# Designing a nanobody against a bacterial DUF1971 domain-containing protein

Target sequence: MKVLPEDVRPYKRTPVFTEEMVPPGLLRQHTTKEGAWAKIVVLEGRLLYRILAPEVNEILLTPDQCGVVEPQVPHEVSPDGAVRFFVEFHRVPGE

Starting nanobody, numbered sequentially along the chain: QVQLVESGGGVVQPGRSLRLSCAASGFTFRYYMMGWYRQAPGKQRELVASIYSLNGATNYADSVKGRFTISRDNSKNTMYLQMNSLKPEDTAVYYCARYDFDDGPDFDFSEYWGQGTQVTVSS

Folding the sequences together gives this model.
């Protein structure tokens, strides 16, 4: 899992989702738009984060371990029990 | 034309209650996740509560849990926020929000906001 580039900045944030509120589009294989990085922030509980390319890699996200999504990399998330999390989008300013 | 119109704000004493309403029009209300946000002077807008479309599940900020209740009446295209045991720190402009989650291969979303209603809690 990569780290956020130093030159990206947050530009929007989803509402907080619980395990009962996750939009279907996050639960199935998806990407972010070109140039759009994402930070998956867990406030409570656990969220399984699966990076699907180039190889499947699973990371258990917790309040102490955020997820980083690279632009256009296929991935999915699934709650591991009760969870509260949000997604914060990052981009190079001016793009 | 999506419209979200908040009402029910006002000036109240600490410990009292208010009920906010968000009247929605221009879309099929029952299909959308909705939320209440608030913004106090000099502070960032914060999520207060949200209510999901598919199952009615709710989420609350820790600062309001147990005191505030979000609800919706899909037959009236209206969302509510019941605010009990109000405190001075609840003073803010309260905004109704609708979330549009993109269902395509790229996850994205947009928000629609109301104009806000002022809630002031003071003695």
């Amino acid at each position: 899992m990569k780290v956020l580039p130093e030159d990206v900045r947050p530009y929007k944030r989803t509402p907080v989702f619980t395990e009962e509120m996750v939009p279907p589009g996050l639960l199935r294989q998806h990407t972010t738009k070109e140039g759009a990085w994402a930070k998956i922030v867990v406030l409570e509980g656990r969220l399984l984060y699966r990076i699907l390319a180039p190889e499947v890699n699973e990371i258990l996200l917790t309040p102490d371990q955020c997820g980083v999504v690279e632009p256009q990399v296929p991935h999915e998330v699934s709650p591991d029990g009760a969870v509260r999390f949000f997604v914060e989008f990052h981009r190079v300013p001016g793009e | 034309q999506v419209q979200l119109v908040e009402s029910g704000g006002g000036v109240v004493q600490p410990g009292r209650s208010l009920r906010l309403s968000c009247a929605a029009s221009g879309f099929t209300f029952r299909y959308y996740m909705m939320g209440w946000y608030r913004q106090a002077p000099g502070k960032q807008r914060e999520l207060v509560a949200s209510i999901y479309s598919l199952n009615g599940a709710t989420n609350y900020a820790d600062s309001v849990k147990g005191r505030f209740t979000i609800s919706r009446d899909n037959s009236k295209n209206t969302m509510y926020l019941q605010m009990n045991s109000l405190k001075p720190e609840d003073t803010a402009v309260y905004y109704c929000a609708r979330y549009d989650f993109d269902d395509g291969p790229d996850f994205d979303f947009s928000e629609y906001w109301g104009q806000g209603t002022q809630v002031t809690v003071s003695s």

All structures and outcomes here are computed predictions, and none comes from an experiment.

## The binder's loops around target Pro15 and Met21

Is complex formation with the target favoured or disfavoured by Met33Leu+Tyr99Asp in the binder?

Prediction: Strongly disfavoured. In the starting design, Met33 of CDR1 rests against target Pro15, Phe17 and Met21, and Tyr99 of CDR3 also covers Pro15. The mutant has no reliable modelled pose. A carboxylate beside this nonpolar patch is a plausible cause, though the branched leucine may also fit poorly. The starting design remains the running best.

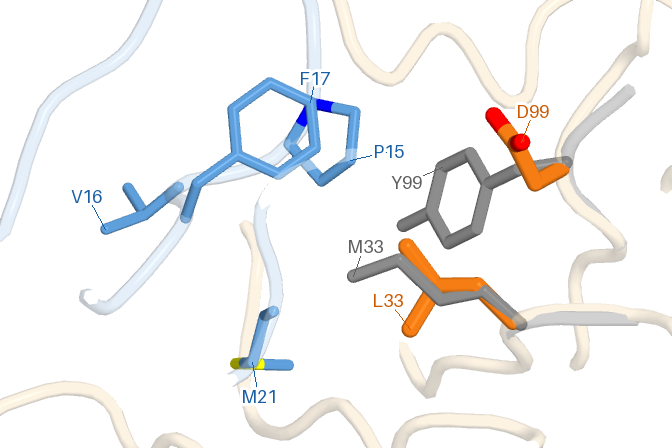
Met33Leu+Tyr99Asp laid onto the earlier pose, with old side chains in gray, new ones in orange, and target Pro15, Val16, Phe17 and Met21 in blue. Throughout, dashed lines are the polar contacts of just the one model drawn; the discussion ignores those that don't recur across predictions.

Does Tyr52Phe+Phe109Glu leave the nanobody binding better or worse than the running best?

Prediction: Far worse. Tyr52 of CDR2 touches target Met21, while Phe109 of CDR3 lies against target Lys12, Arg13, Thr14 and Phe89. One substitution removes a hydroxyl, and the other trades a well-packed ring for a charge. The second looks more disruptive, but the mutant cannot be placed with confidence and the effects cannot be separated.

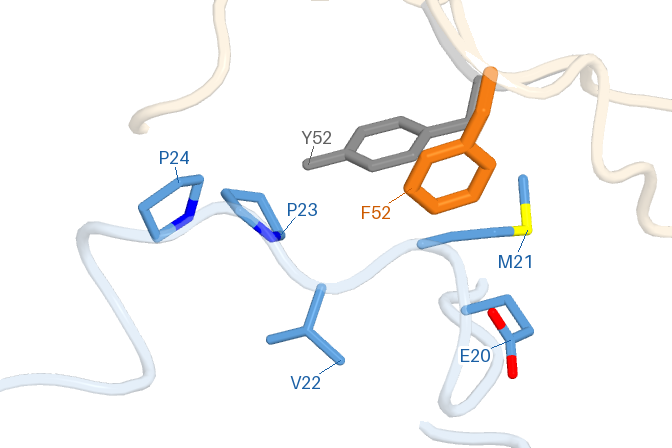
Tyr52Phe laid onto the earlier pose, beside target Glu20 through Pro24.

Is the Met33Ile+Asn55Ser mutant the better binder here?

Prediction: No, much worse. Isoleucine replaces the flexible methionine with a shorter, branched side chain. In CDR2, serine may be too short to keep the hydrogen bond from Asn55 to the backbone of target Glu20. No dependable pose emerges to show which matters.

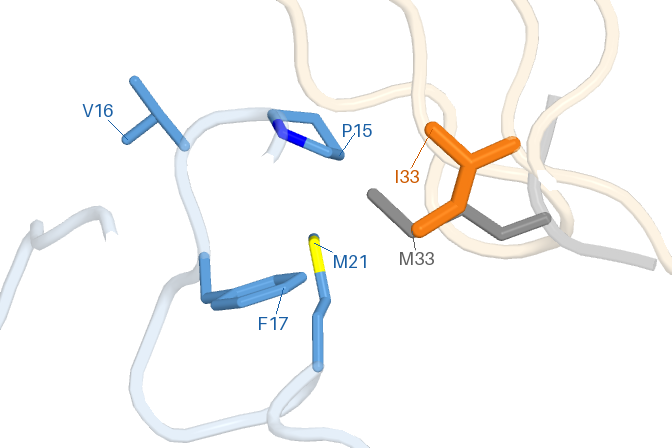
Met33Ile with target Pro15, Val16, Phe17 and Met21.

Is binding gained or reduced with Leu54Arg+Asn59Phe?

Prediction: Gained, by a wide margin. Both positions are in CDR2, where neither Leu54 nor Arg54 holds a steady contact. Asn59 sits against target Val16, Thr18 and Met21 and hydrogen bonds to target Arg84. Phe59 keeps that packing and lies against Arg84 instead, while the backbone of binder Tyr60 also loses its hydrogen bond to that arginine. A broad ring may be worth more here than the polar contacts, although this pair alone cannot prove it. Both substitutions enter the running best.

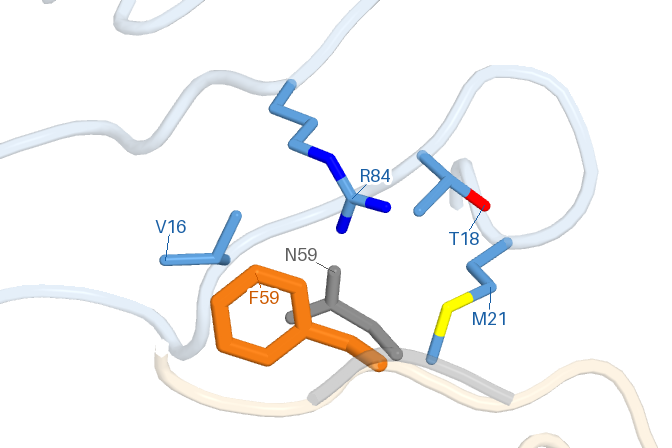
Asn59Phe with target Val16, Thr18, Met21 and Arg84.

True or false: compared with the running best, Met33Ile alone changes binding very little?

Prediction: False; binding deteriorates sharply. Met33 reaches target Phe17 and Met21, whereas Ile33 makes no lasting contact. Binder Leu47 also leaves target Pro15 and Val16, and binder Asn55 loses its hydrogen bond. New contacts appear, including a salt bridge from binder Asp102 to target Lys33, but they seem to reflect a shifted, poorer fit. Met33 stays.

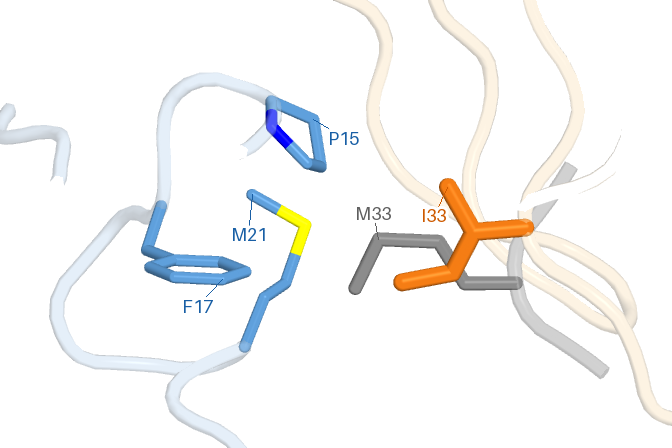
Met33Ile with target Pro15, Phe17 and Met21.

Is Tyr52Lys+Ala57Val an upgrade?

Prediction: No, a steep downgrade. In CDR2, Tyr52 leans on target Met21, and Ala57 only grazes target Glu20 and Met21. Lysine gives up the flat aromatic face, and valine adds bulk where there may be little room. Either could explain why no convincing complex is modelled.

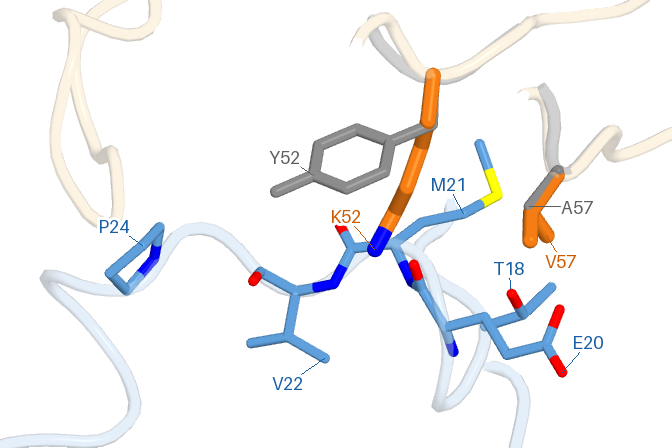
Tyr52Lys+Ala57Val laid onto the earlier pose, near target Thr18, Glu20, Met21, Val22 and Pro24.

Is complex formation favoured or disfavoured by Phe59Tyr+Tyr99Asn?

Prediction: Heavily disfavoured. The binder ring beside target Val16, Thr18, Met21 and Arg84 gains a hydroxyl, and the ring over target Pro15 becomes a small amide. Burying a hydroxyl or uncovering the proline could be costly, but the mutant's placement is too uncertain to tell.

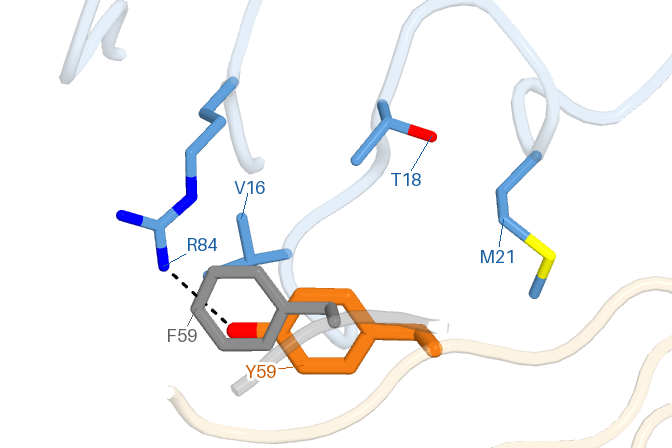
Phe59Tyr with target Val16, Thr18, Met21 and Arg84.

## CDR3 and the target's basic residues

Does Tyr52Arg+Phe109Tyr leave binding better or worse than in the running best?

Prediction: Much worse. Arginine puts a charge where binder Tyr52 meets target Met21, and tyrosine adds a hydroxyl where binder Phe109 nestles among target Lys12, Arg13, Thr14 and Phe89. Both sites may resist added polarity, though with no trustworthy pose neither can be singled out.

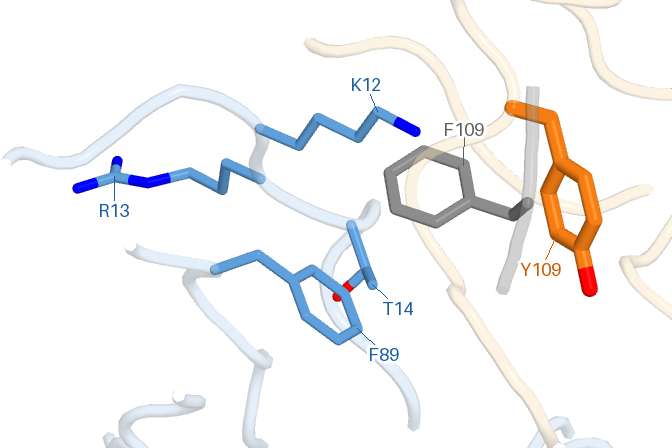
Phe109Tyr with target Lys12, Arg13, Thr14 and Phe89.

Is the Asp103Tyr mutant the better binder?

Prediction: No, worse. Asp103 of CDR3 forms a salt bridge with target Arg28 and hydrogen bonds to it through its own backbone. Tyr103 gives these up to lie on target Pro23, Pro24 and Gly25. The new packing apparently fails to repay the lost charge pair, so Asp103 stays.

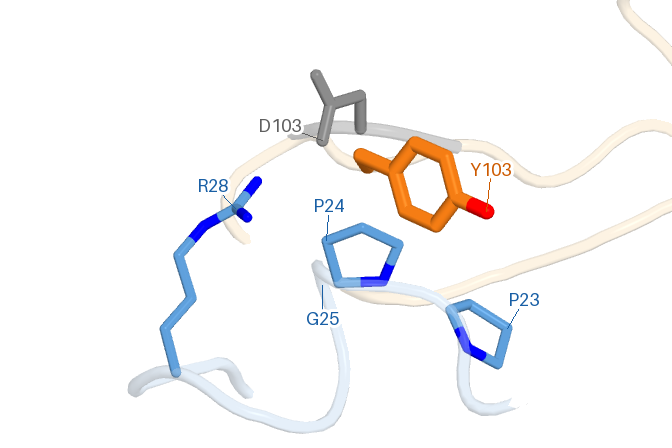
Asp103Tyr with target Pro23, Pro24, Gly25 and Arg28.

Is binding gained or reduced with Asp106Glu?

Prediction: Gained. Asp106 of CDR3 hydrogen bonds to target Thr31 and touches target Thr32 and Lys33. Glu106 keeps only the Lys33 contact but adds a salt bridge to it, probably because the extra methylene brings the carboxylate within reach. Elsewhere, binder Asp103 gains a hydrogen bond to the backbone of target Gly25, and binder Phe107 slips off target Thr14. Glu106 joins the running best.

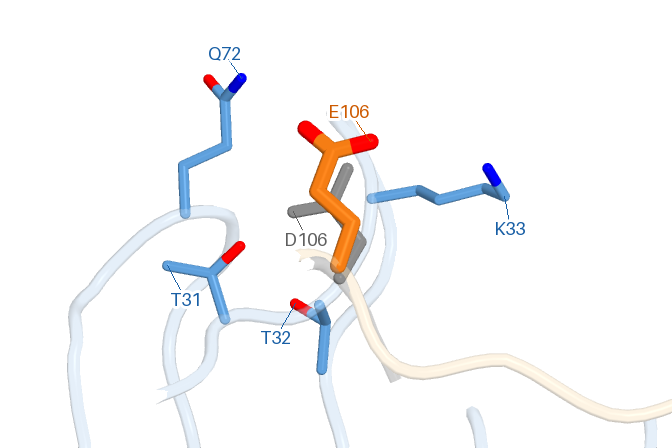
Asp106Glu with target Thr31, Thr32, Lys33 and Gln72.

## CDR1 and CDR2 along the target's Pro15 to Met21 stretch

True or false: the reversion Phe59Asn changes binding very little?

Prediction: False; binding deteriorates. Asn59 still touches target Val16, Thr18 and Met21, and the hydrogen bonds from binder Asn59 and Tyr60 to target Arg84 return. Because binder Arg54 is retained, this mutant isolates position 59 and suggests that the ring's packing outweighs those bonds. Phe59 stays.

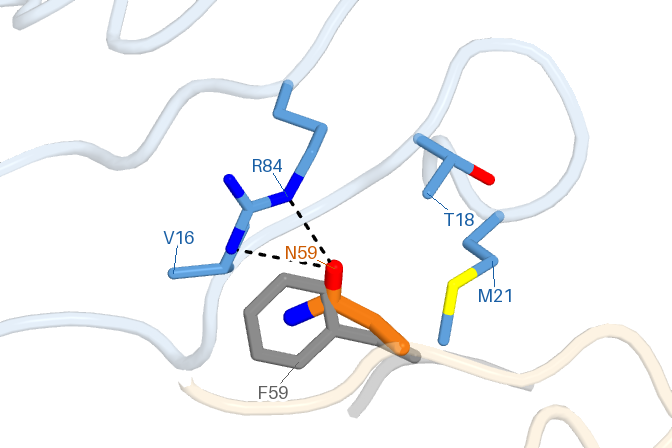
Phe59Asn with target Val16, Thr18, Met21 and Arg84.

Is Phe29Ala+Met33Ile an upgrade?

Prediction: Yes, an upgrade. Ile33 now reaches target Pro15 as well as Phe17 and Met21. Binder Tyr31 meets target Pro24, binder Tyr52 meets target Val22, and binder Asp103 pairs with target Arg28, while some packing is lost, including that of binder Phe59 on target Met21.

Position 29 has no steady target contact before or after, yet Met33Ile alone fares badly in the earlier design. Removing the Phe29 ring may let CDR1 settle so that isoleucine fits, although the background now also includes Glu106. Both substitutions are carried forward.

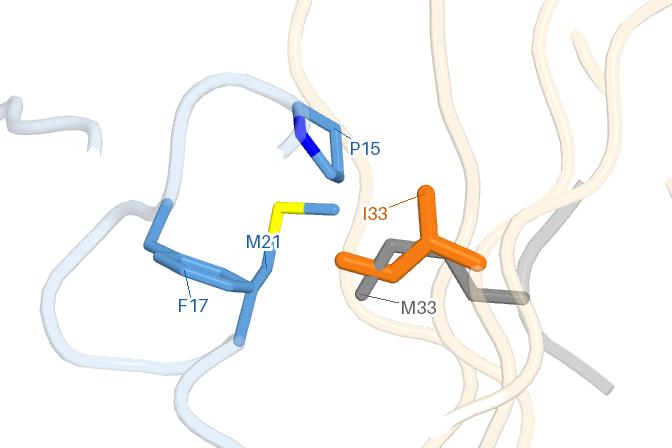
Met33Ile beside target Pro15, Phe17 and Met21.

## CDR3 near target Thr31 and Phe89, and the rim of CDR2

Is complex formation favoured or disfavoured by Ile51Tyr+Pro105Leu?

Prediction: Disfavoured. Position 51 of CDR2 merely brushes target Met21 with either side chain, and position 105 of CDR3 keeps its backbone hydrogen bond with target Thr31. The contacts do not explain the result. Losing proline's rigidity or crowding CDR2 might.

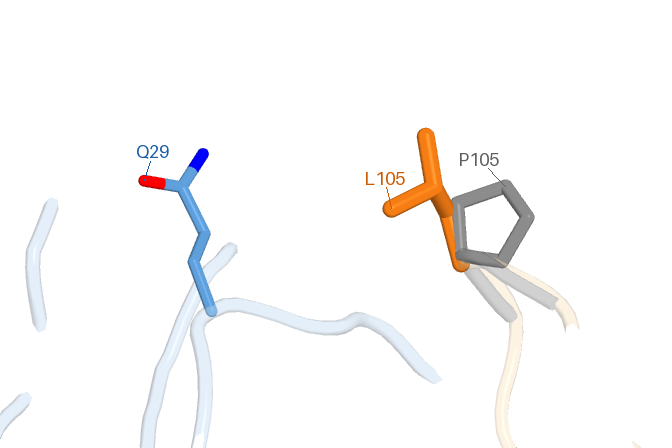
Pro105Leu with target Gln29.

Does Phe109Glu alone leave binding better or worse than in the running best?

Prediction: Far worse. The binder's backbone hydrogen bond to target Lys12 survives, as does contact with target Thr14, but packing against target Lys12, Arg13 and Phe89 disappears. Glutamate forms no salt bridge despite its basic neighbours. Their side chains seem to serve here as a hydrocarbon surface for a ring.

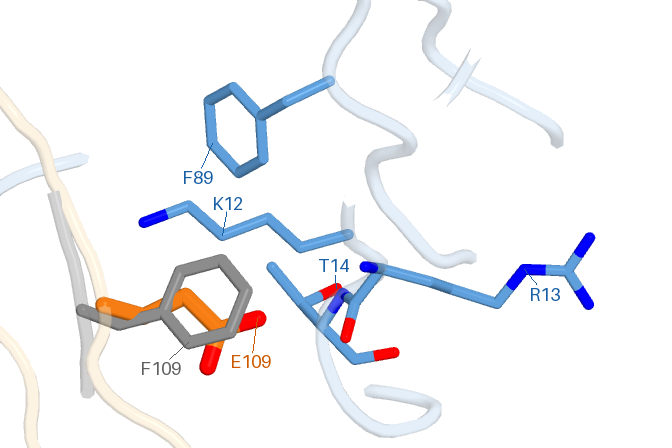
Phe109Glu with target Lys12, Arg13, Thr14 and Phe89.

Is the Arg54Ser mutant the better binder?

Prediction: No, comparable. Binder Arg54 only skims target Pro24, and Ser54 makes no persistent contact. This supports the inference that Phe59 supplies most of the predicted gain from Leu54Arg+Asn59Phe. The running best keeps Arg54.

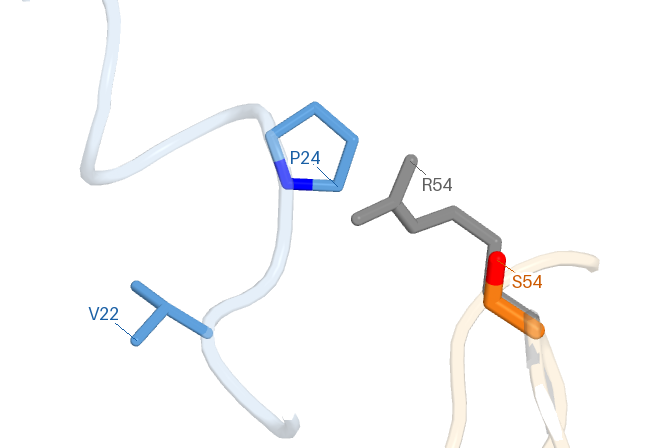
Arg54Ser with target Val22 and Pro24.

Is binding gained or reduced with Asp103Ser+Phe107Tyr?

Prediction: Reduced. In CDR3, Ser103 loses the salt bridge to target Arg28. Tyr107 keeps the phenylalanine's contacts with target Thr14, Leu26, His30 and Phe89, along with the backbone hydrogen bond to target Thr31. The lost charge pair is the likelier cause, in line with Asp103Tyr, but a cost from the new hydroxyl cannot be excluded.

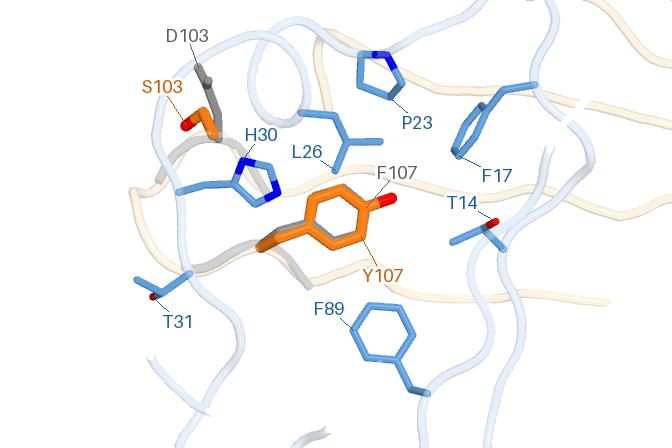
Asp103Ser+Phe107Tyr with target Thr14, Phe17, Pro23, Leu26, His30, Thr31 and Phe89.

## The whole interface

The best design overall carries Phe29Ala+Met33Ile+Leu54Arg+Asn59Phe+Asp106Glu. It is predicted to bind far better than the starting design, with a confidently modelled interface.

Final sequence: QVQLVESGGGVVQPGRSLRLSCAASGFTARYYIMGWYRQAPGKQRELVASIYSRNGATFYADSVKGRFTISRDNSKNTMYLQMNSLKPEDTAVYYCARYDFDDGPEFDFSEYWGQGTQVTVSS

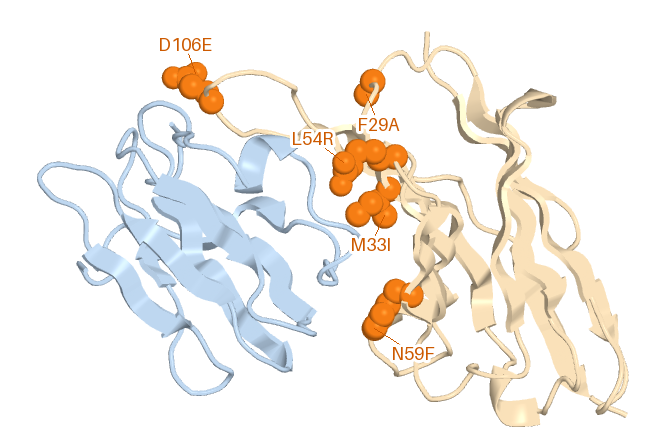
The final complex, with the target in pale blue, the binder in pale orange, and side chains that differ from the start as orange spheres.

The predictions favour a binder that covers the target's Pro15 to Pro24 loop with nonpolar and aromatic side chains. Binder Tyr31, Ile33, Tyr52, Phe59, Tyr99 and Phe101 do this, with phenylalanine preferred over asparagine at 59. Isoleucine at 33 is favoured only in the design that also has Ala29 and Glu106, and methionine is otherwise the safer choice.

In CDR3, the predictions favour keeping the rings of Phe107 and Phe109 against target Thr14 and Phe89, with acids where they can reach a partner: aspartate at 103 for target Arg28, and the longer glutamate at 106 for target Lys33. Binder Asp108 also pairs with target Lys12, though it is never varied. At the rim of CDR2, position 54 accepts arginine or serine.

The changes to avoid are an acid at 109, the loss of the acid at 103, and trading the ring at 59 for hydrogen bonds. Charged or small polar replacements for the tyrosines at 52 and 99 also look unfavourable, although that evidence comes only from paired substitutions.